# Side-chain replacements in a minibinder against a DUF1493 family protein

The surface covered by this 94-residue minibinder, on a DUF1493 family protein from Enterobacterales, consisted mostly of loops. They mixed aromatic and aliphatic side chains with lysines and arginines, next to an acidic stretch of helix.

Target sequence: MQNIEKEIIEFIDRDYNPRKYFLFGPKRPVTLDTRIRDDLKLVFEDNEELLQTYFHRWRVEPGNFEILDYFHPGYLGRKEPDPHKPLTIAMLVESAKAGRWLYE

Starting binder: GISEKLKKEVFEEAKKMVKEYLEDVYGKDYPKKYEEILLGIFELNLKEGLDYLEKRIDPDATEEEIRKKAYYMLRKAYLFAVDDFEEIVKELNQ

Here is the predicted structure of the unmutated complex.
Amino acid sequence: MQNIEKEIIEFIDRDYNPRKYFLFGPKRPVTLDTRIRDDLKLVFEDNEELLQTYFHRWRVEPGNFEILDYFHPGYLGRKEPDPHKPLTIAMLVESAKAGRWLYE
Amino acid sequence: GISEKLKKEVFEEAKKMVKEYLEDVYGKDYPKKYEEILLGIFELNLKEGLDYLEKRIDPDATEEEIRKKAYYMLRKAYLFAVDDFEEIVKELNQ
């Protein structure tokens, strides 16, 4: 139980933390404050995969979770206003500790 | 592998995306140097992304599956290129 934070951070750092210059350079730090979409430069397909793995691996009941509240499939920076909620690693950790998605 | 036709198509799209970004953010009279910098970074990222993809293509992948993955790499290359470019411009204007 106390290792959930470490496990989630390691999972994201391993599989979803690209190097600063895409395939080159250092990896940026991954912390509880890391914003999954904005800080990790993930496209929608990456976010789908990450969340599917997350809910399964940490046995988190999704409840009212809707991926489109957090990620927009066509978003590429500034092309279009994108109403979305922030999603941080802390939110993933707290929901995993609870066994269910805690946010609306 | 990825066909030379598809690679050429994706690189042409990258050039279009660069011009659209610069016109949108910096106006139609954007500095020509900005195009050189952003396109240089973007094309490097795209080349490396396509090389990475080519080594990992399922032998049974359809042309449509390969095309979707190439355009995925285009979008990834773009996001990182823009971020890197804006950091460089910020440093140049200090």
């Amino acid at each position: 139980m106390q290792n959930i934070e470490k496990e989630i951070i390691e999972f994201i750092d391993r599989d979803y933390n690209p190097r600063k210059y895409f395939l080159f350079g250092p990896k940026r730090p991954v912390t509880l404050d890391t914003r999954i979409r904005d800080d990790l430069k993930l496209v929608f397909e990456d976010n789908e995969e990450l969340l599917q793995t997350y809910f399964h691996r940490w046995r988190v009941e999704p409840g009212n979770f809707e991926i489109l509240d957090y990620f927009h499939p066509g978003y590429l920076g500034r092309k279009e206003p994108d109403p979305h909620k922030p999603l941080t690693i802390a939110m993933l950790v707290e929901s995993a500790k609870a066994g269910r998605w805690l946010y609306e | 592998g990825i066909s030379e036709k598809l690679k050429k198509e994706v690189f042409e799209e990258a050039k279009k995306m660069v011009k659209e970004y610069l016109e949108d953010v910096y106006g139609k009279d954007y500095p020509k140097k900005y195009e050189e910098i952003l396109l240089g970074i973007f094309e490097l990222n795209l080349k490396e992304g396509l090389d990475y993809l080519e080594k990992r293509i399922d032998p049974d992948a359809t042309e449509e599956e390969i095309r979707k993955k190439a355009y995925y790499m285009l979008r990834k290359a773009y996001l990182f290129a823009v971020d890197d470019f804006e950091e460089i411009v910020k440093e140049l204007n200090q």

All structures and outcomes described here were predicted by a model, and none was measured in an experiment. Each variant was compared with the parent sequence, the best design up to that point. Residues belong to the binder unless marked as the target's.

## Asp24 to Gln, Val25 to Gln and Phe80 to Trp

These replacements had a negative predicted effect. Asp24 had formed a salt bridge with target Arg78, and Phe80 had rested against target Pro18, Lys20, Phe22 and Lys41. The variant could not be placed reliably, so lost charge and added bulk were only possible causes.

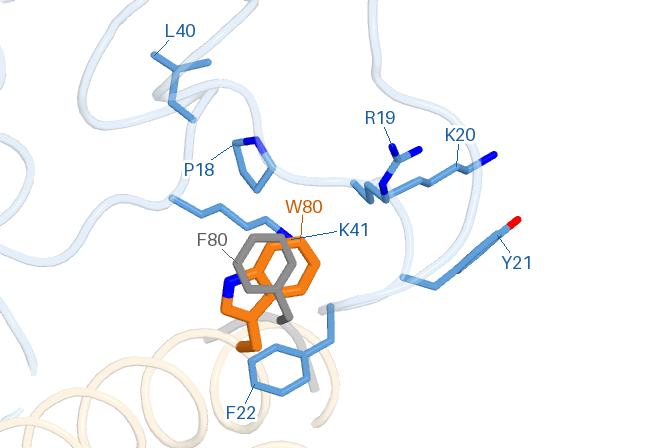
Phe80 to Trp, with the old side chain gray, the new one orange, and target residues including Pro18, Phe22 and Lys41 blue. Throughout, dashed lines are the polar contacts of just the one model drawn; the description keeps to bonds found in a majority of the models.

## Asp24 to Asn, Asn45 to Ser and Asp83 to Pro

The predicted effect was negative, and the binding geometry became uncertain. Asp24 had paired with target Arg78, and Asp83 with target Arg28 and Lys41. Both charges were removed, and proline may also have distorted helix 3.

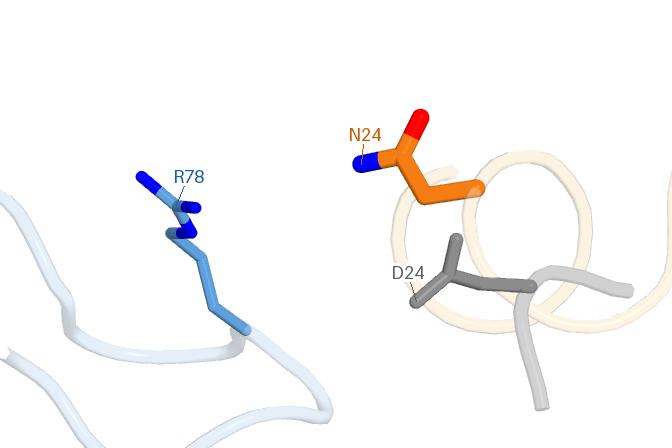
Asp24 to Asn beside target Arg78.

## Asn45 to Phe and Asp84 to Asn

This pair had a large positive predicted effect and was carried forward. Asn45 had only grazed target Phe22, whereas Phe45 lay against target Tyr21 and Phe22. Asn84 kept the contact with target Tyr21 and added a hydrogen bond to the backbone of target Lys20. Either gain could have outweighed the loss of Lys76's hydrogen bond to the backbone of target Lys41.

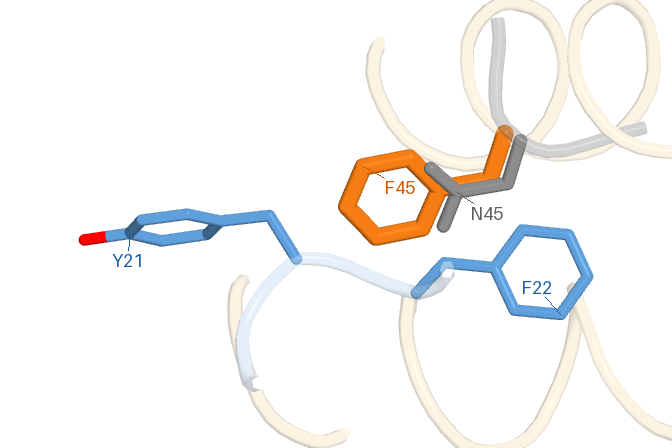
Asn45 to Phe beside target Tyr21 and Phe22.

## Met73 to Trp and Glu87 to Trp

The prediction was essentially unchanged, and the parent sequence stayed. Trp73 reached target Leu23 as well as Phe22, but Trp87 gave up a salt bridge to target Lys20 and found no lasting partner. Gain and loss may have cancelled.

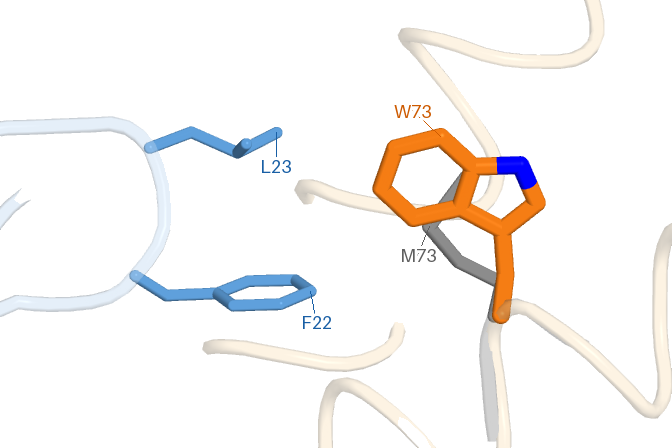
Met73 to Trp with target Phe22 and Leu23.

## Lys76 to Ile, Asp83 to Asn and Glu86 to Gly

A strongly negative effect was predicted, with no dependable model of the complex. Lys76 had formed a salt bridge with target Asp46, and Asp83 with target Arg28 and Lys41. Neutral side chains cannot make these pairings, which plausibly contributed.

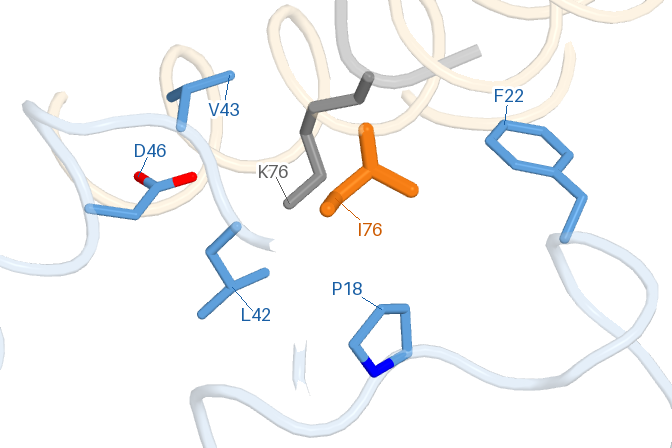
Lys76 to Ile near target Phe22, Val43 and Asp46.

## Ala77 to Leu, Tyr78 to Trp and Phe80 to Arg

The predicted effect was positive, making this variant the parent sequence. Arg80 traded packing against target Phe22 and Lys41 for hydrogen bonds to the backbone of target Leu40 and Lys41. Trp78 stayed against target Leu76 and added a bond to its backbone, while position 77 still touched target Phe22.

Loops often leave backbone groups free to bond, which may explain the gain even though Phe45 and Lys76 lost contact with target Phe22.

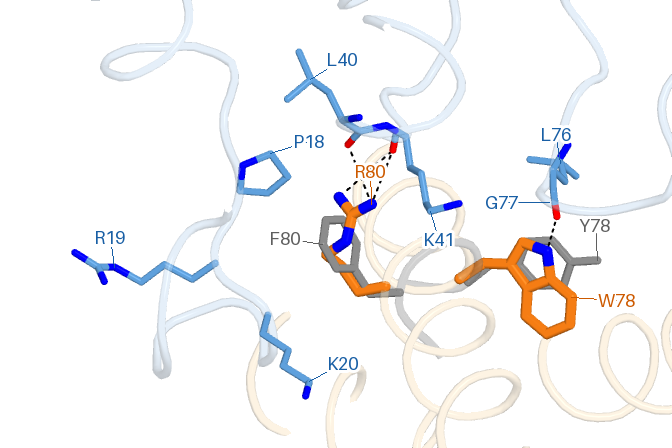
Phe80 to Arg and Tyr78 to Trp with target Leu40, Lys41 and Leu76.

## Tyr21 to Gly, Tyr52 to Arg and Glu87 to Ala

Together, these were strongly negative in the prediction. The binder's Tyr21 had leaned on target Arg78, Tyr52 had covered target Phe22 and Leu23, and Glu87 had paired with target Lys20. The new arrangement was unresolved, but two rings and an acid were gone, and glycine may have loosened helix 1.

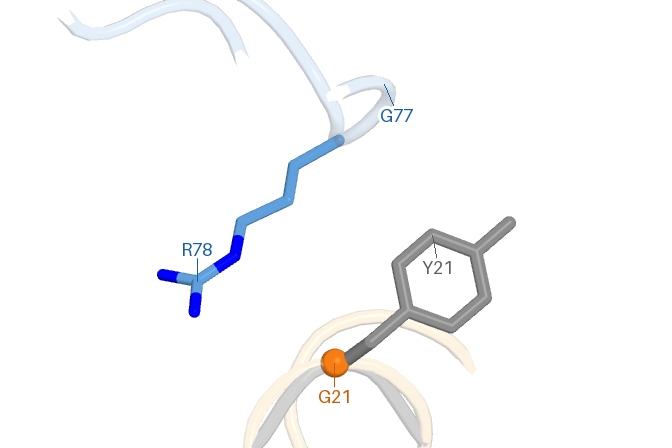
Binder Tyr21 to Gly, laid onto the parent's pose, near target Gly77 and Arg78.

## Phe45 to Tyr, Trp78 to Tyr and Arg80 to Ala

The predicted effect was large and negative. Both tyrosines preserved their predecessors' contacts. Ala80 touched target Tyr21 but could not reproduce arginine's backbone bonds, and Asn84 lost its bond to target Lys20. These missing hydrogen bonds offered one explanation.

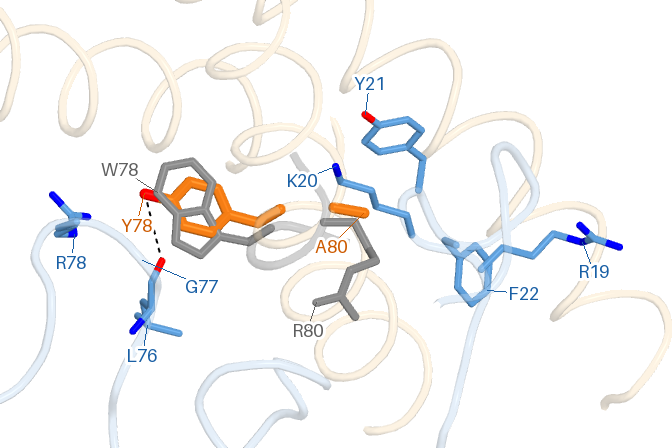
Arg80 to Ala and Trp78 to Tyr with target Lys20, Tyr21 and Leu76.

## Glu20 to Gln, Arg75 to Gln and Leu77 to Trp

This variant had a sharply negative predicted effect, and its placement was unreliable. Arg75 had paired with target Glu45 and touched target Leu76. Glutamine removed that charge, while tryptophan may have been too large where Leu77 had met target Phe22.

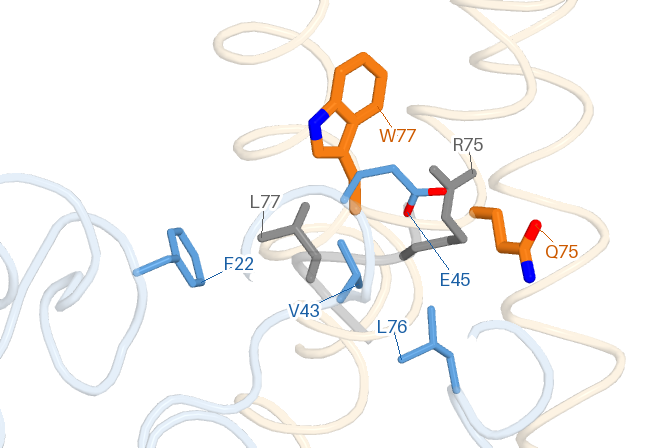
Arg75 to Gln and Leu77 to Trp with target Phe22, Glu45 and Leu76.

## Leu79 to Phe and Asn84 to Gln

The modelled effect was strongly negative. Leu79 had nestled among target Lys41, Leu42, Val43 and Leu76, and Asn84 had bonded to the backbone of target Lys20. Larger side chains may have spoiled either fit, though no trustworthy complex emerged to show it.

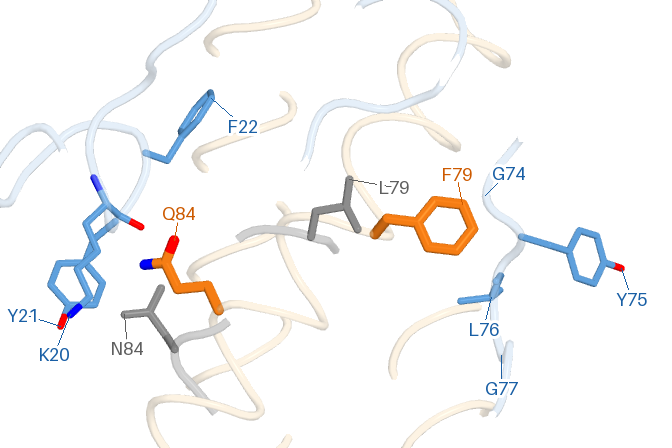
Leu79 to Phe and Asn84 to Gln near target Lys20, Tyr21 and Leu76.

## Tyr72 to Ser and Trp78 to Met

A large negative effect was predicted for this pair. Tyr72 had covered target Val43 and hydrogen-bonded to target Asp46, whereas the much shorter serine made no persistent contact. Met78 still touched target Leu76 but lost the backbone bond. Both rings had combined packing with a polar group, which probably suited this surface.

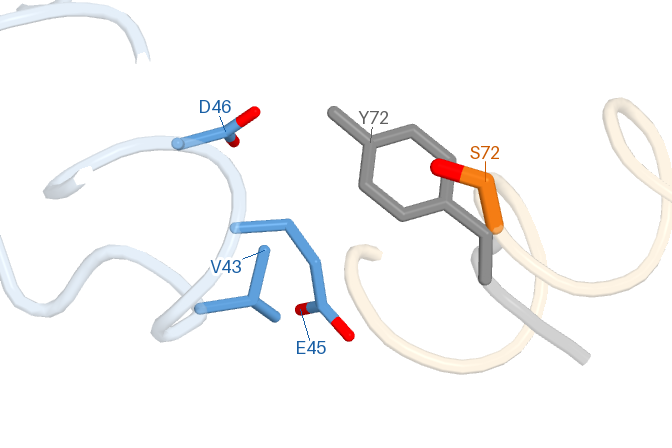
Tyr72 to Ser with target Val43, Glu45 and Asp46.

## Phe45 to Ser, Trp78 to Asn and Arg80 to Ile

Here the predicted effect was heavily negative. Ser45 no longer reached target Tyr21. Asn78 and Ile80 still touched the target, but without the backbone bonds to its Leu76, Leu40 and Lys41. Any of these losses could have mattered.

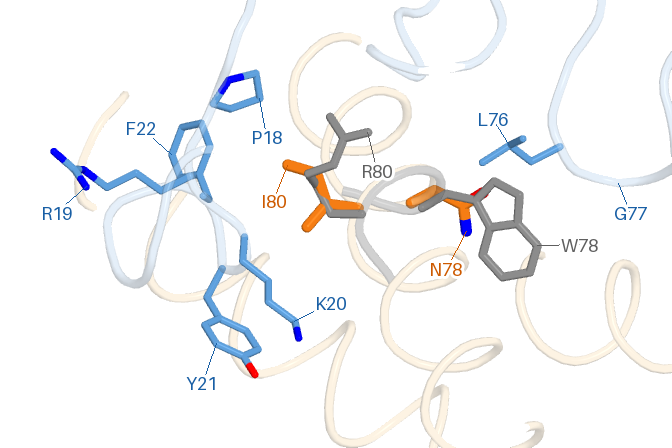
Arg80 to Ile and Trp78 to Asn with target Pro18, Phe22 and Leu76.

## Lys76 to Arg, Leu77 to Ala and Arg80 to Ser

The combination had a positive predicted effect and became the parent sequence. Ser80 gave up arginine's backbone bonds, so these were dispensable in this setting. Arg76, Ser80 and Phe45 all gained contact with target Phe22, while Ala77 kept it and Tyr52 lost it. Smaller side chains at 77 and 80 may have let that ring settle better.

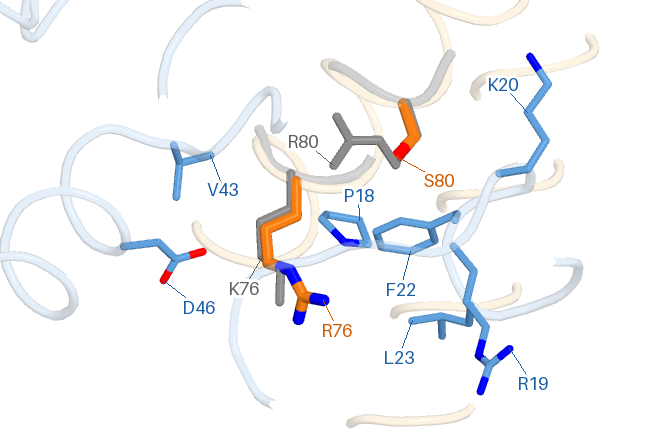
Arg80 to Ser and Lys76 to Arg with target Phe22, Val43 and Asp46.

## Arg76 to Val, Ala77 to Phe and Asn84 to Tyr

The predicted effect was negative, and the binder sat differently. Position 76 moved from target Phe22 and Val43 to target Lys41, while Phe77 touched both vacated residues. Tyr84 met target Tyr21 and Phe24 but lacked the bond to target Lys20. Added bulk may have forced the shift.

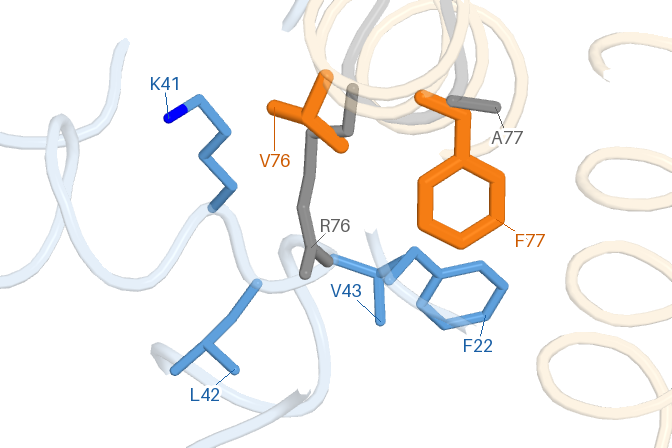
Arg76 to Val and Ala77 to Phe, with the old binder laid onto the new pose, near target Phe22, Lys41 and Val43.

## Ile57 to Leu and Trp78 to Tyr

These replacements were neutral in the prediction and were not kept. Loop position 57 made no lasting target contact either way. Tyr78 matched tryptophan's packing and backbone bond at target Leu76, suggesting that the earlier variant containing Trp78 to Tyr had suffered from its other replacements.

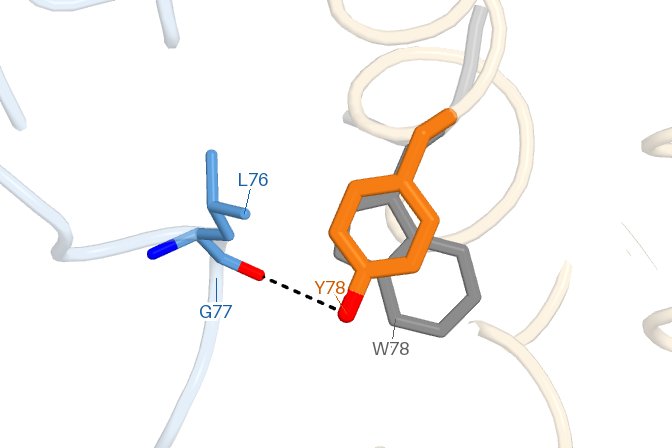
Trp78 to Tyr beside target Leu76 and Gly77.

## Glu48 to Ser, Met73 to Tyr and Glu86 to Asp

No appreciable effect was predicted, so the parent sequence stood. Ser48 kept the contact with target Phe24, Tyr73 only brushed target Phe22 where methionine had packed, and Asp86 fell short of target Lys79. The weakened contacts apparently mattered little.

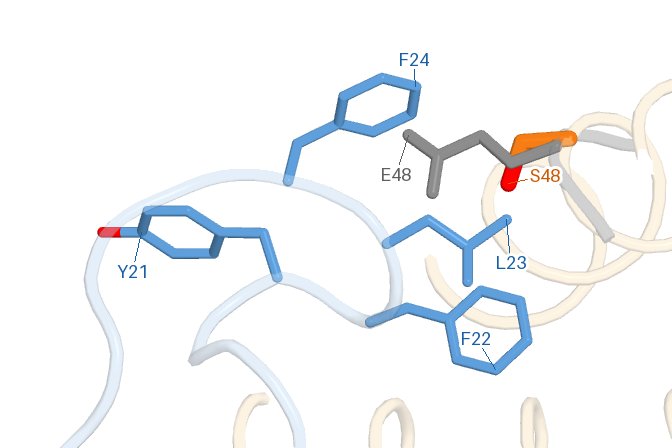
Glu48 to Ser near target Leu23 and Phe24.

## What this target wants from a binder

The best design, predicted to be far better than the start, carried Asn45 to Phe, Lys76 to Arg, Tyr78 to Trp, Phe80 to Ser and Asp84 to Asn.

Final binder: GISEKLKKEVFEEAKKMVKEYLEDVYGKDYPKKYEEILLGIFELFLKEGLDYLEKRIDPDATEEEIRKKAYYMLRRAWLSAVDNFEEIVKELNQ

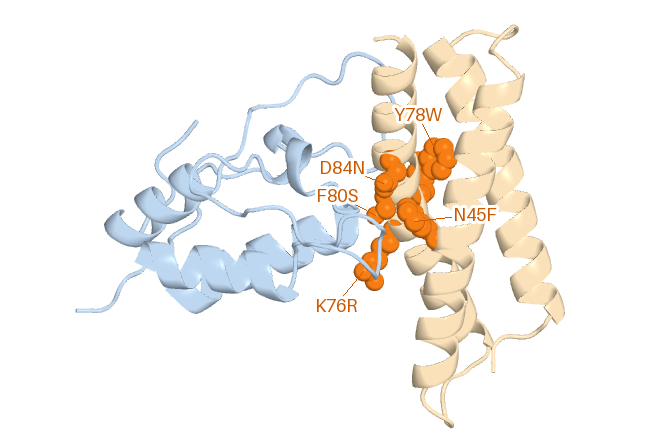
The final complex, with the target pale blue, the binder pale orange and side chains differing from the start as orange spheres.

Because replacements always came in groups, preferences at single positions remain inferences. Helix 3 carried most of the modelled interface. There the predictions favored Tyr72 against target Val43 and Asp46, leucine at 79, and a hydrogen-bonding ring, tryptophan or tyrosine, at 78. They also favored complementary charges, with Arg75 facing target Glu45 and Asp83 facing target Arg28 and Lys41.

Around the target's aromatic loop, the preferred combination was Phe45, a long basic side chain at 76, small residues at 77 and 80, and Asn84 bonded to the target backbone. The predictions argued against neutralizing 75 or 83, stripping the rings from binder positions 21, 45, 52, 72 or 78, placing aromatic bulk at 77 or 79, and introducing proline or glycine into the interface helices.